Scientist: The target is the archaeal 30S ribosomal protein S3ae: MAKKAAKIKIKKKKWFEIALPKILKGEVFAEALAETPEKLIGRNINASLGDILSASKKHMNIALKINEVKTNTAHTRIKSISVNEHYLSRKTKKNSKISGRKITKTKDGVKVDLRLCAICTSHCLTTTKKEIRKKLEEFINNVVTKTKEEGLIMDLISNNIQLNAKKELHKIYPIRNVELEKLVIE

The starting minibinder is: SLRMYMIALLRRIEESNDLDEARGARDELREMKEKVEDDDDGEAEISRLDRAIRIAFRILREKERQQ

Predicted structure:
């Protein structure tokens, strides 16, 4: 099949700067090559928060979507945040890991899919795991519905939500850690 | 190999004490991307190139801030 772009080299490509979302200070952090600003809109960019924010966040990956271009700068919106699977495995080791997931709306009406996991200090019985999962999913629903999108994202990145979840679950069973698995923003 | 060359360019950017040398190595990465055909964007090597360009951008900005 003939390659459309390879046969026609009359369209010049330009480098555009890519800015982080406003919640992450809107700083330019990358560049991308495109023919026109319209070709950038809708493009996804995957990056490590360790590269963007701090080395302490190397375990967190962010997916960004370009939603507009102004004055040669492409602006992005957060599509998802996830934690590296190898990091989660190292934190879990041989202990019980209980995942909880809720799809609900933030205080300001944004639909999100939030998955957290709780790591027990030791092995726990199946009935105890079910109780922990139920409480974890109740916690997720409560925190998402009571928090605006911006606050939810910042509190997940800062580990504040995870620490609070640990405190609530510890009332049921000793919890070593609560970790983010994935946040998807629709 | 192309992968080894990308790594060598990133090392040159990180280790250089001369901003013009660091910018030159970044420009080589840009040139590599400019030669990529549009229908190759899904290739694993192109994904590595995109990542290398992002890393180069970060390193160079940090060096520029230190001036």
């Amino acid at each position: 099949m003939a390659k459309k772009a390879a046969k026609i080299k009359i369209k010049k490509k330009k480098w555009f700067e890519i800015a982080l979302p406003k919640i992450l200070k809107g700083e330019v952090f990358a560049e991308a090559l495109a023919e026109t600003p319209e070709k950038l809109i809708g493009r996804n960019i995957n990056a490590s928060l360790g590269d963007i924010l701090s080395a302490s966040k190397k375990h967190m990956n962010i997916a960004l979507k370009i939603n507009e271009v102004k004055t040669n700068t492409a602006h992005t919106r957060i599509k998802s945040i996830s934690v590296n699977e190898h990091y989660l495995s190292r934190k879990t080791k041989k202990n019980s890991k209980i995942s909880g997931r809720k799809i609900t709306k933030t205080k300001d009406g944004v639909k999100v899919d939030l998955r957290l996991c709780a790591i027990c200090t030791s092995h726990c019985l199946t009935t105890t795991k079910k109780e922990i999962r139920k409480k974890l999913e109740e916690f997720i629903n409560n925190v998402v519905t009571k928090t605006k999108e911006e606050g939810l994202i910042m509190d997940l990145i800062s580990n504040n939500i995870q620490l609070n979840a640990k405190k609530e679950l510890h009332k049921i069973y000793p919890i070593r850690n609560v970790e983010l698995e994935k946040l998807v923003i629709e | 190999s192309l992968r080894m060359y990308m790594i060598a360019l990133l090392r040159r950017i990180e280790e250089s004490n001369d901003l013009d040398e660091a910018r030159g190595a970044r420009d080589e990465l840009r040139e590599m991307k400019e030669k990529v055909e549009d229908d190759d964007d899904g290739e694993a090597e192109i994904s590595r190139l995109d990542r290398a360009i992002r890393i180069a951008f970060r390193i160079l900005r940090e060096k520029e801030r230190q001036q």

How does it sit?

Colleague: Every structure and outcome here is predicted, and none is measured. The binder's second helix lays R30, K33 and E34 against target W15. Its third helix covers the target strand around F29 and A30, with arginines reaching target E27 and D51.

Scientist: The first trial is E34->I + R58->Q. Binder E34 hydrogen-bonds to target W15 and touches L33, while binder R58 rests against target D51. What happens?

Colleague: The pair is inferior by the score, and no reliable pose emerges. Losing either the hydrogen bond or arginine's charge could be responsible.

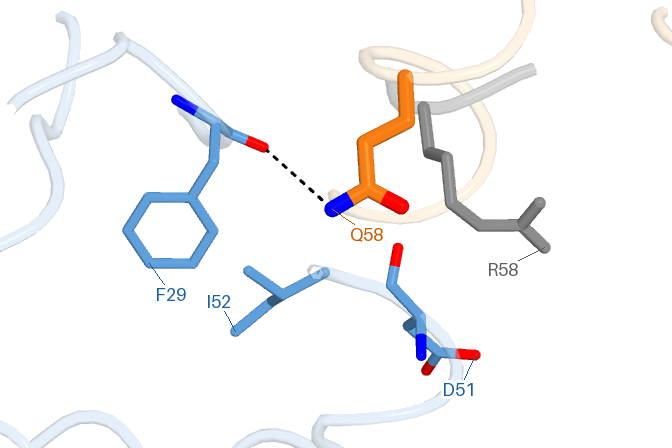
R58->Q near target F29, D51 and I52, with the old side chain gray, the new one orange and target residues blue. Here and below, any dashes link polar atoms that lie close in one sampled model; only those that persist from model to model count as bonds in the text.

Scientist: What about E37->D + F57->I? Binder E37 grazes target A6 and K9, and F57 covers target V28 through E31.

Colleague: By the score this is superior, and it becomes the reference. D37 makes no stable contact, and I57 keeps target F29, A30 and E31. Binder R51 and I55 now meet target D51, and R54 reaches I52, though other contacts lapse. Perhaps the smaller isoleucine lets the helix settle differently, but neither mutation is tested alone.

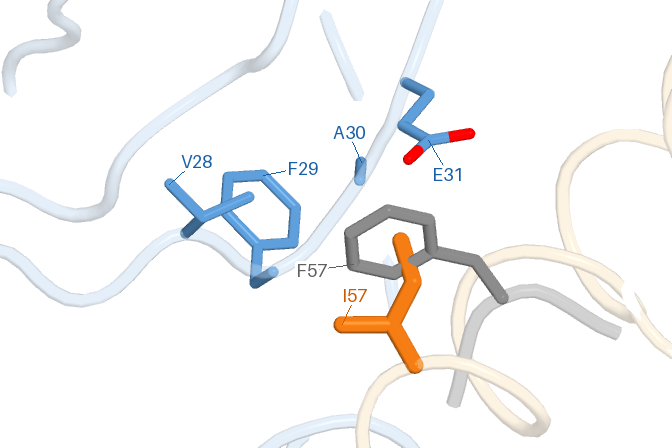
F57->I beside target V28, F29, A30 and E31.

Scientist: Next is I55->V + R58->A. Both old residues touch target D51, and R58 also hydrogen-bonds to its backbone and contacts I52.

Colleague: That is far inferior by the score, with no dependable pose. Shortening both side chains probably weakens the hold on that target helix.

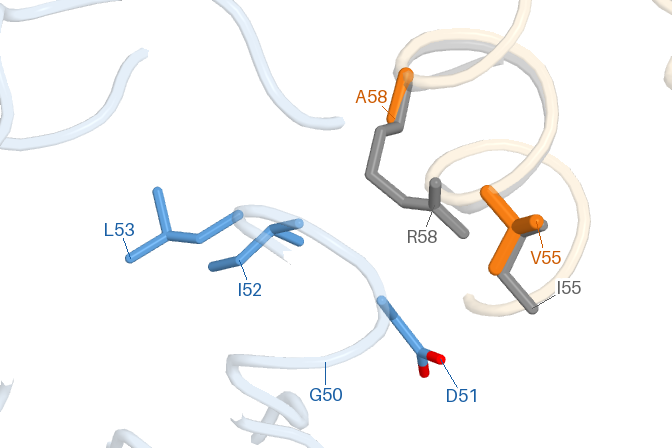
I55->V + R58->A laid onto the earlier pose, near target G50, D51, I52 and L53.

Scientist: And R54->K? The binder's arginine lies across target F29, A30, A47 and I52.

Colleague: The score makes it far inferior, and the binder's placement becomes uncertain. Positive charge alone apparently isn't enough; lysine may fit this largely nonpolar patch poorly.

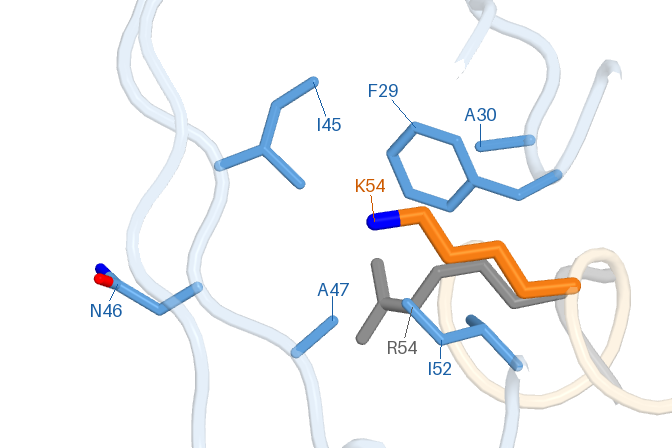
R54->K laid onto the earlier pose, near target F29, A30, A47 and I52.

Scientist: How about R12->I, on the binder's first helix, where the arginine has no lasting target contact?

Colleague: It proves superior by the score and joins the reference. Isoleucine has no lasting contact either, so the interface doesn't explain the gain.

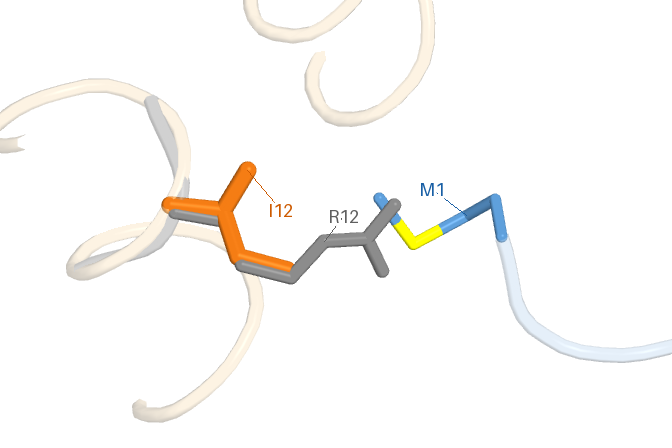
R12->I near target M1, with the old binder laid onto the new pose.

Scientist: What does E34->H do? That glutamate hydrogen-bonds to target W15 and leans on both W15 and L33.

Colleague: It comes out inferior by the score. Histidine keeps only L33, suggesting its ring cannot reproduce the carboxylate's bond to the tryptophan.

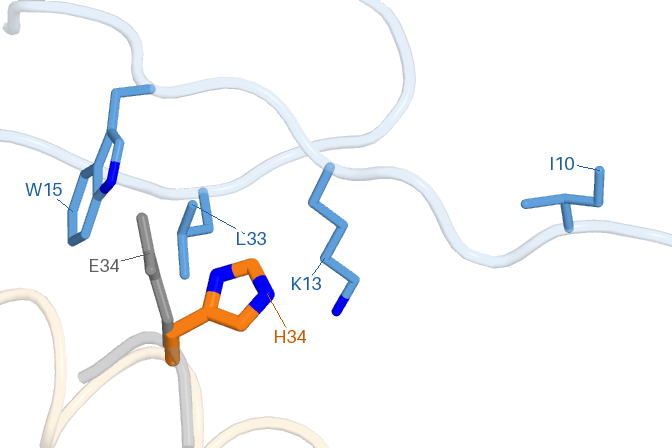
E34->H among target I10, K13, W15 and L33.

Scientist: Take K35->M + D37->W. Binder K35 has no regular partner. In the current reference, D37 touches target I10 and L33 and forms a salt bridge with K13.

Colleague: By the score, the result is far inferior. The pose shifts, W37 only brushes target K9, M35 finds no partner, and binder R58 loses its packing on target D51. Trading a small acid for a bulky ring is a plausible cause, though M35 may contribute.

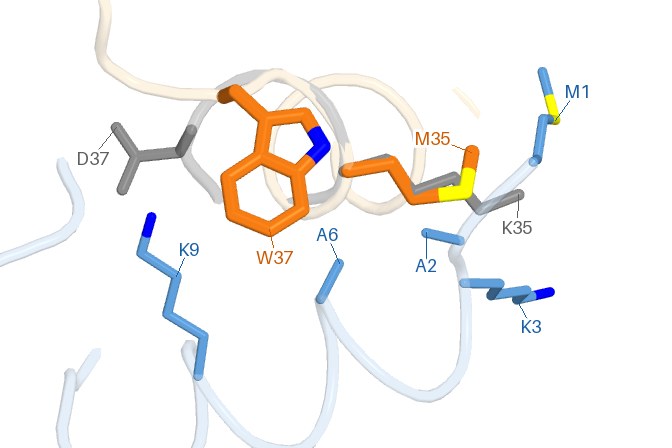
K35->M + D37->W near target K3, A6 and K9, with the old binder laid onto the new pose.

Scientist: And R26->K? This arginine on the binder's second helix holds no consistent target contact.

Colleague: Lysine is superior by the score and is carried forward. It forms a salt bridge with target E31, and binder I53 gains contact with target W15. The added charge pairing likely helps.

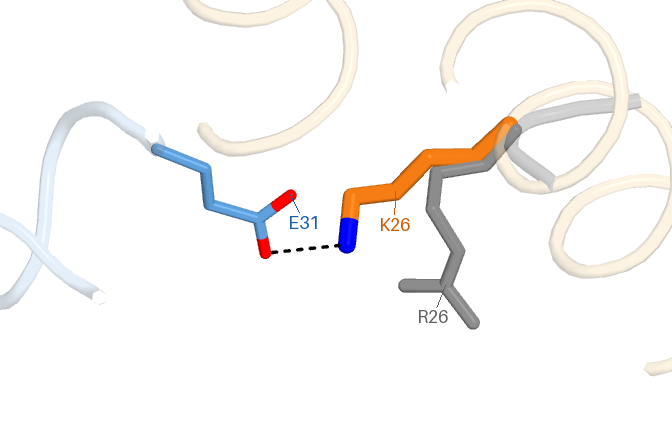
R26->K beside target E31.

Scientist: What about E34->D, at the binder glutamate that touches and hydrogen-bonds to target W15?

Colleague: Far inferior, by the score. Aspartate touches target L33 but loses W15. It has the same charge and one carbon fewer, so reach seems to matter.

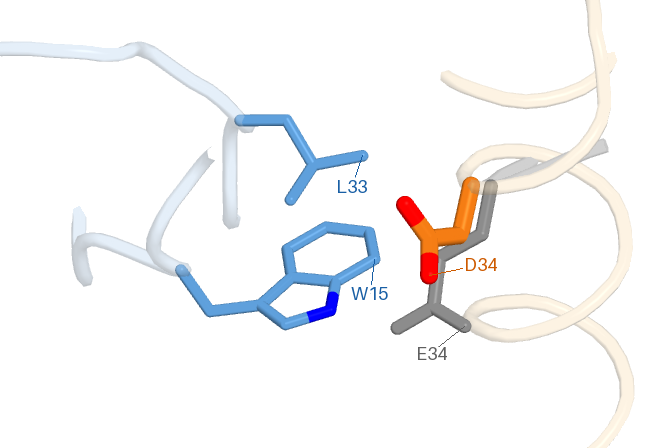
E34->D beside target W15 and L33.

Scientist: Then R30->T. The binder's arginine lies against target W15 and salt-bridges to target E31.

Colleague: The score rates it far inferior, and no trustworthy pose remains. Threonine is presumably too short to cover the ring, and it has no charge to offer the glutamate.

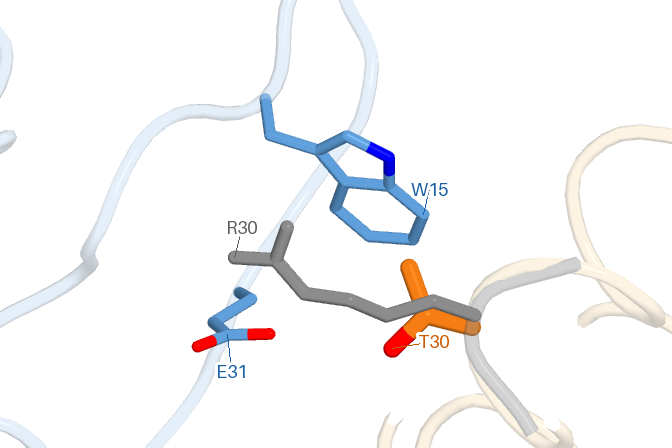
R30->T laid onto the earlier pose, near target W15 and E31.

Scientist: How does R58->K + R61->V fare? Binder R58 hydrogen-bonds to the backbone of target G50 and D51 and touches I52 and L53. R61 pairs with target E27 and bonds to the backbone of V28 and I52.

Colleague: This variant is far inferior by the score. K58 merely skims the target, V61 has no stable contact, and binder R54 and I55 lose target A47 and D51, respectively. Arginine can donate hydrogen bonds in several directions, which probably suits these backbone carbonyls.

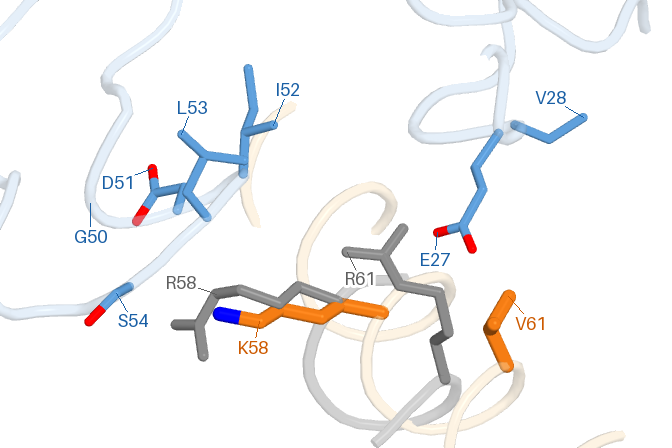
R58->K + R61->V near target E27, V28 and G50 through S54.

Scientist: And R58->V alone, replacing those same contacts with target G50 through L53?

Colleague: It ranks as inferior by the score. Valine only grazes target D51 and I52, and binder R61 loses its bond to the I52 backbone. R58 therefore seems to matter in itself, and may steady its neighbor.

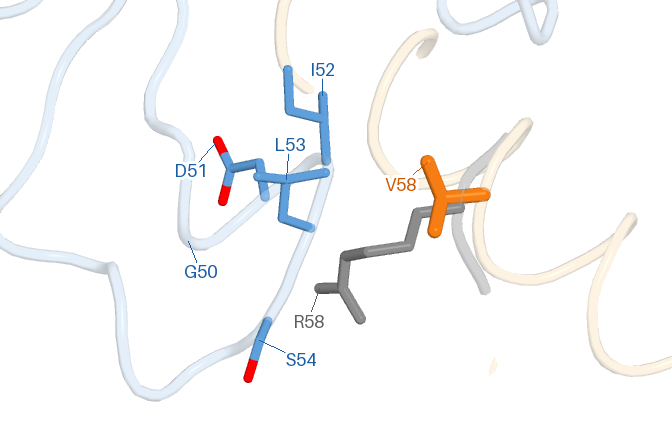
R58->V beside target G50 through S54.

Scientist: What of I7->M? That isoleucine on the binder's first helix has no persistent target contact.

Colleague: The two are about level by the score, so the reference stays. Methionine also stays clear of the target, which fits a neutral swap between nonpolar residues.

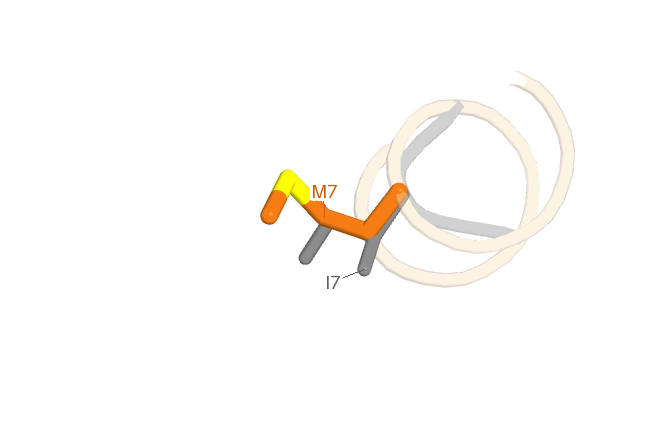
I7->M, with no target residue close enough to draw.

Scientist: Consider R30->V + R51->N. Binder R30 contacts target W15 and E31, while binder R51 salt-bridges to target D51.

Colleague: Together they are far inferior by the score and yield no convincing pose. Both replacements remove a charge that faces a target acid. The loss echoes R30->T, so R51's share is unclear.

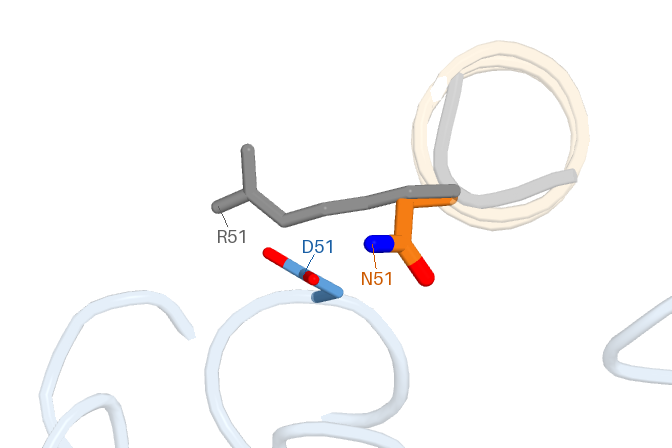
R51->N laid onto the earlier pose, beside target D51.

Scientist: What about E31->R + R54->I? The binder's own E31 has no steady partner on the target, and R54 rests on target F29, A30 and A47.

Colleague: The score finds this superior, making it the new reference. R31 likewise has no steady partner. I54 keeps target F29 and A30, exchanging A47 for D51 and I52. A branched hydrocarbon may suit this patch better than arginine or lysine, although R31 could share the credit.

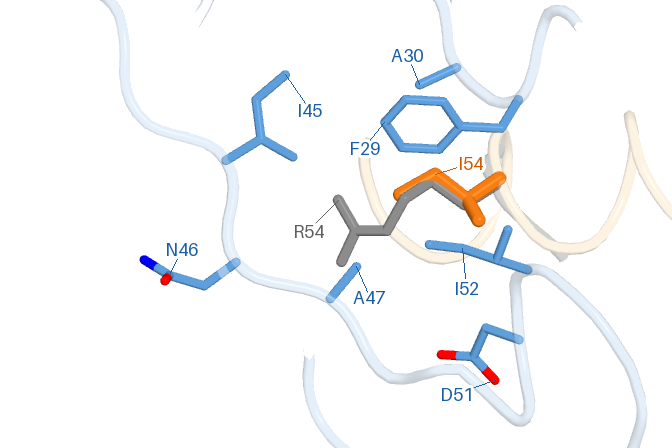
R54->I among target F29, A30, A47, D51 and I52.

Scientist: And K33->Y, where the binder's lysine lies against target W15?

Colleague: Tyrosine is inferior by the score. It touches target W15 and L33, but binder D37 loses target K13 and L33, and binder I54 loses target I52. The ring may crowd out D37.

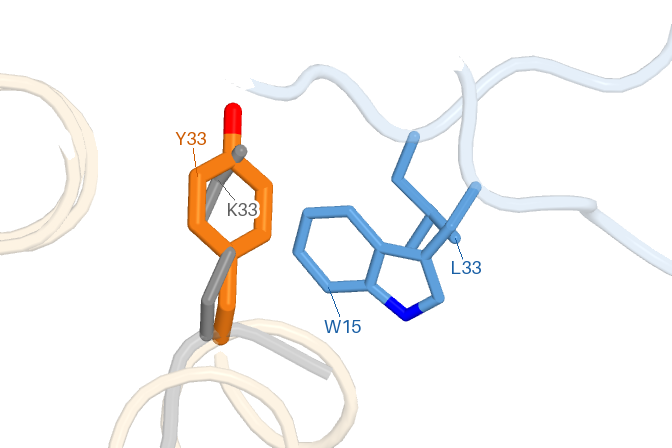
K33->Y beside target W15 and L33.

Scientist: Which design is best overall?

Colleague: The one carrying R12->I + R26->K + E31->R + E37->D + R54->I + F57->I. It is far superior to the start by the score, with a confidently predicted interface: SLRMYMIALLRIIEESNDLDEARGAKDELRRMKEKVDDDDDGEAEISRLDRAIIIAIRILREKERQQ

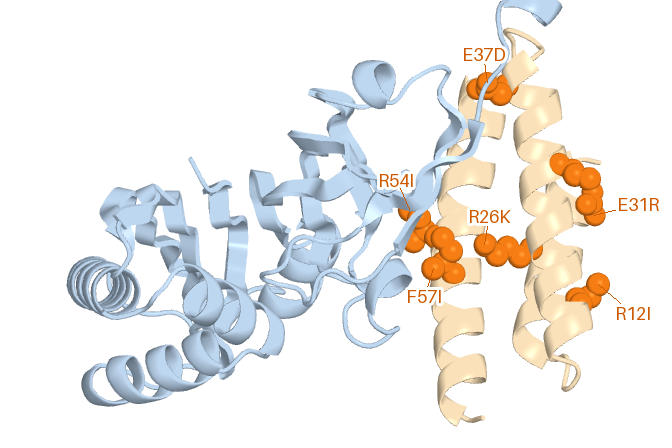
The final complex, with the target pale blue, the binder pale orange and side chains that differ from the start as orange spheres.

Scientist: So what does this target want from a binder?

Colleague: On the binder's second helix, the predictions favor long side chains around target W15: R30, K33 and a glutamate at 34 that reaches far enough to hydrogen-bond. Binder K26 and R30 pair with target E31, and the small acid D37 pairs with target K13.

On the third helix, they favor isoleucines at 54 and 57 over target F29 and A30, though each arrives with another mutation. Binder I53 and I55 extend the packing. Arginines line the edge, with R58 bonding to the target backbone, R51 facing target D51, and R61 and R65 facing target E27.

They disfavor shortening binder R30, E34 or R58, putting histidine at 34 or lysine at 54, and adding bulky rings at 33 or, less certainly, 37.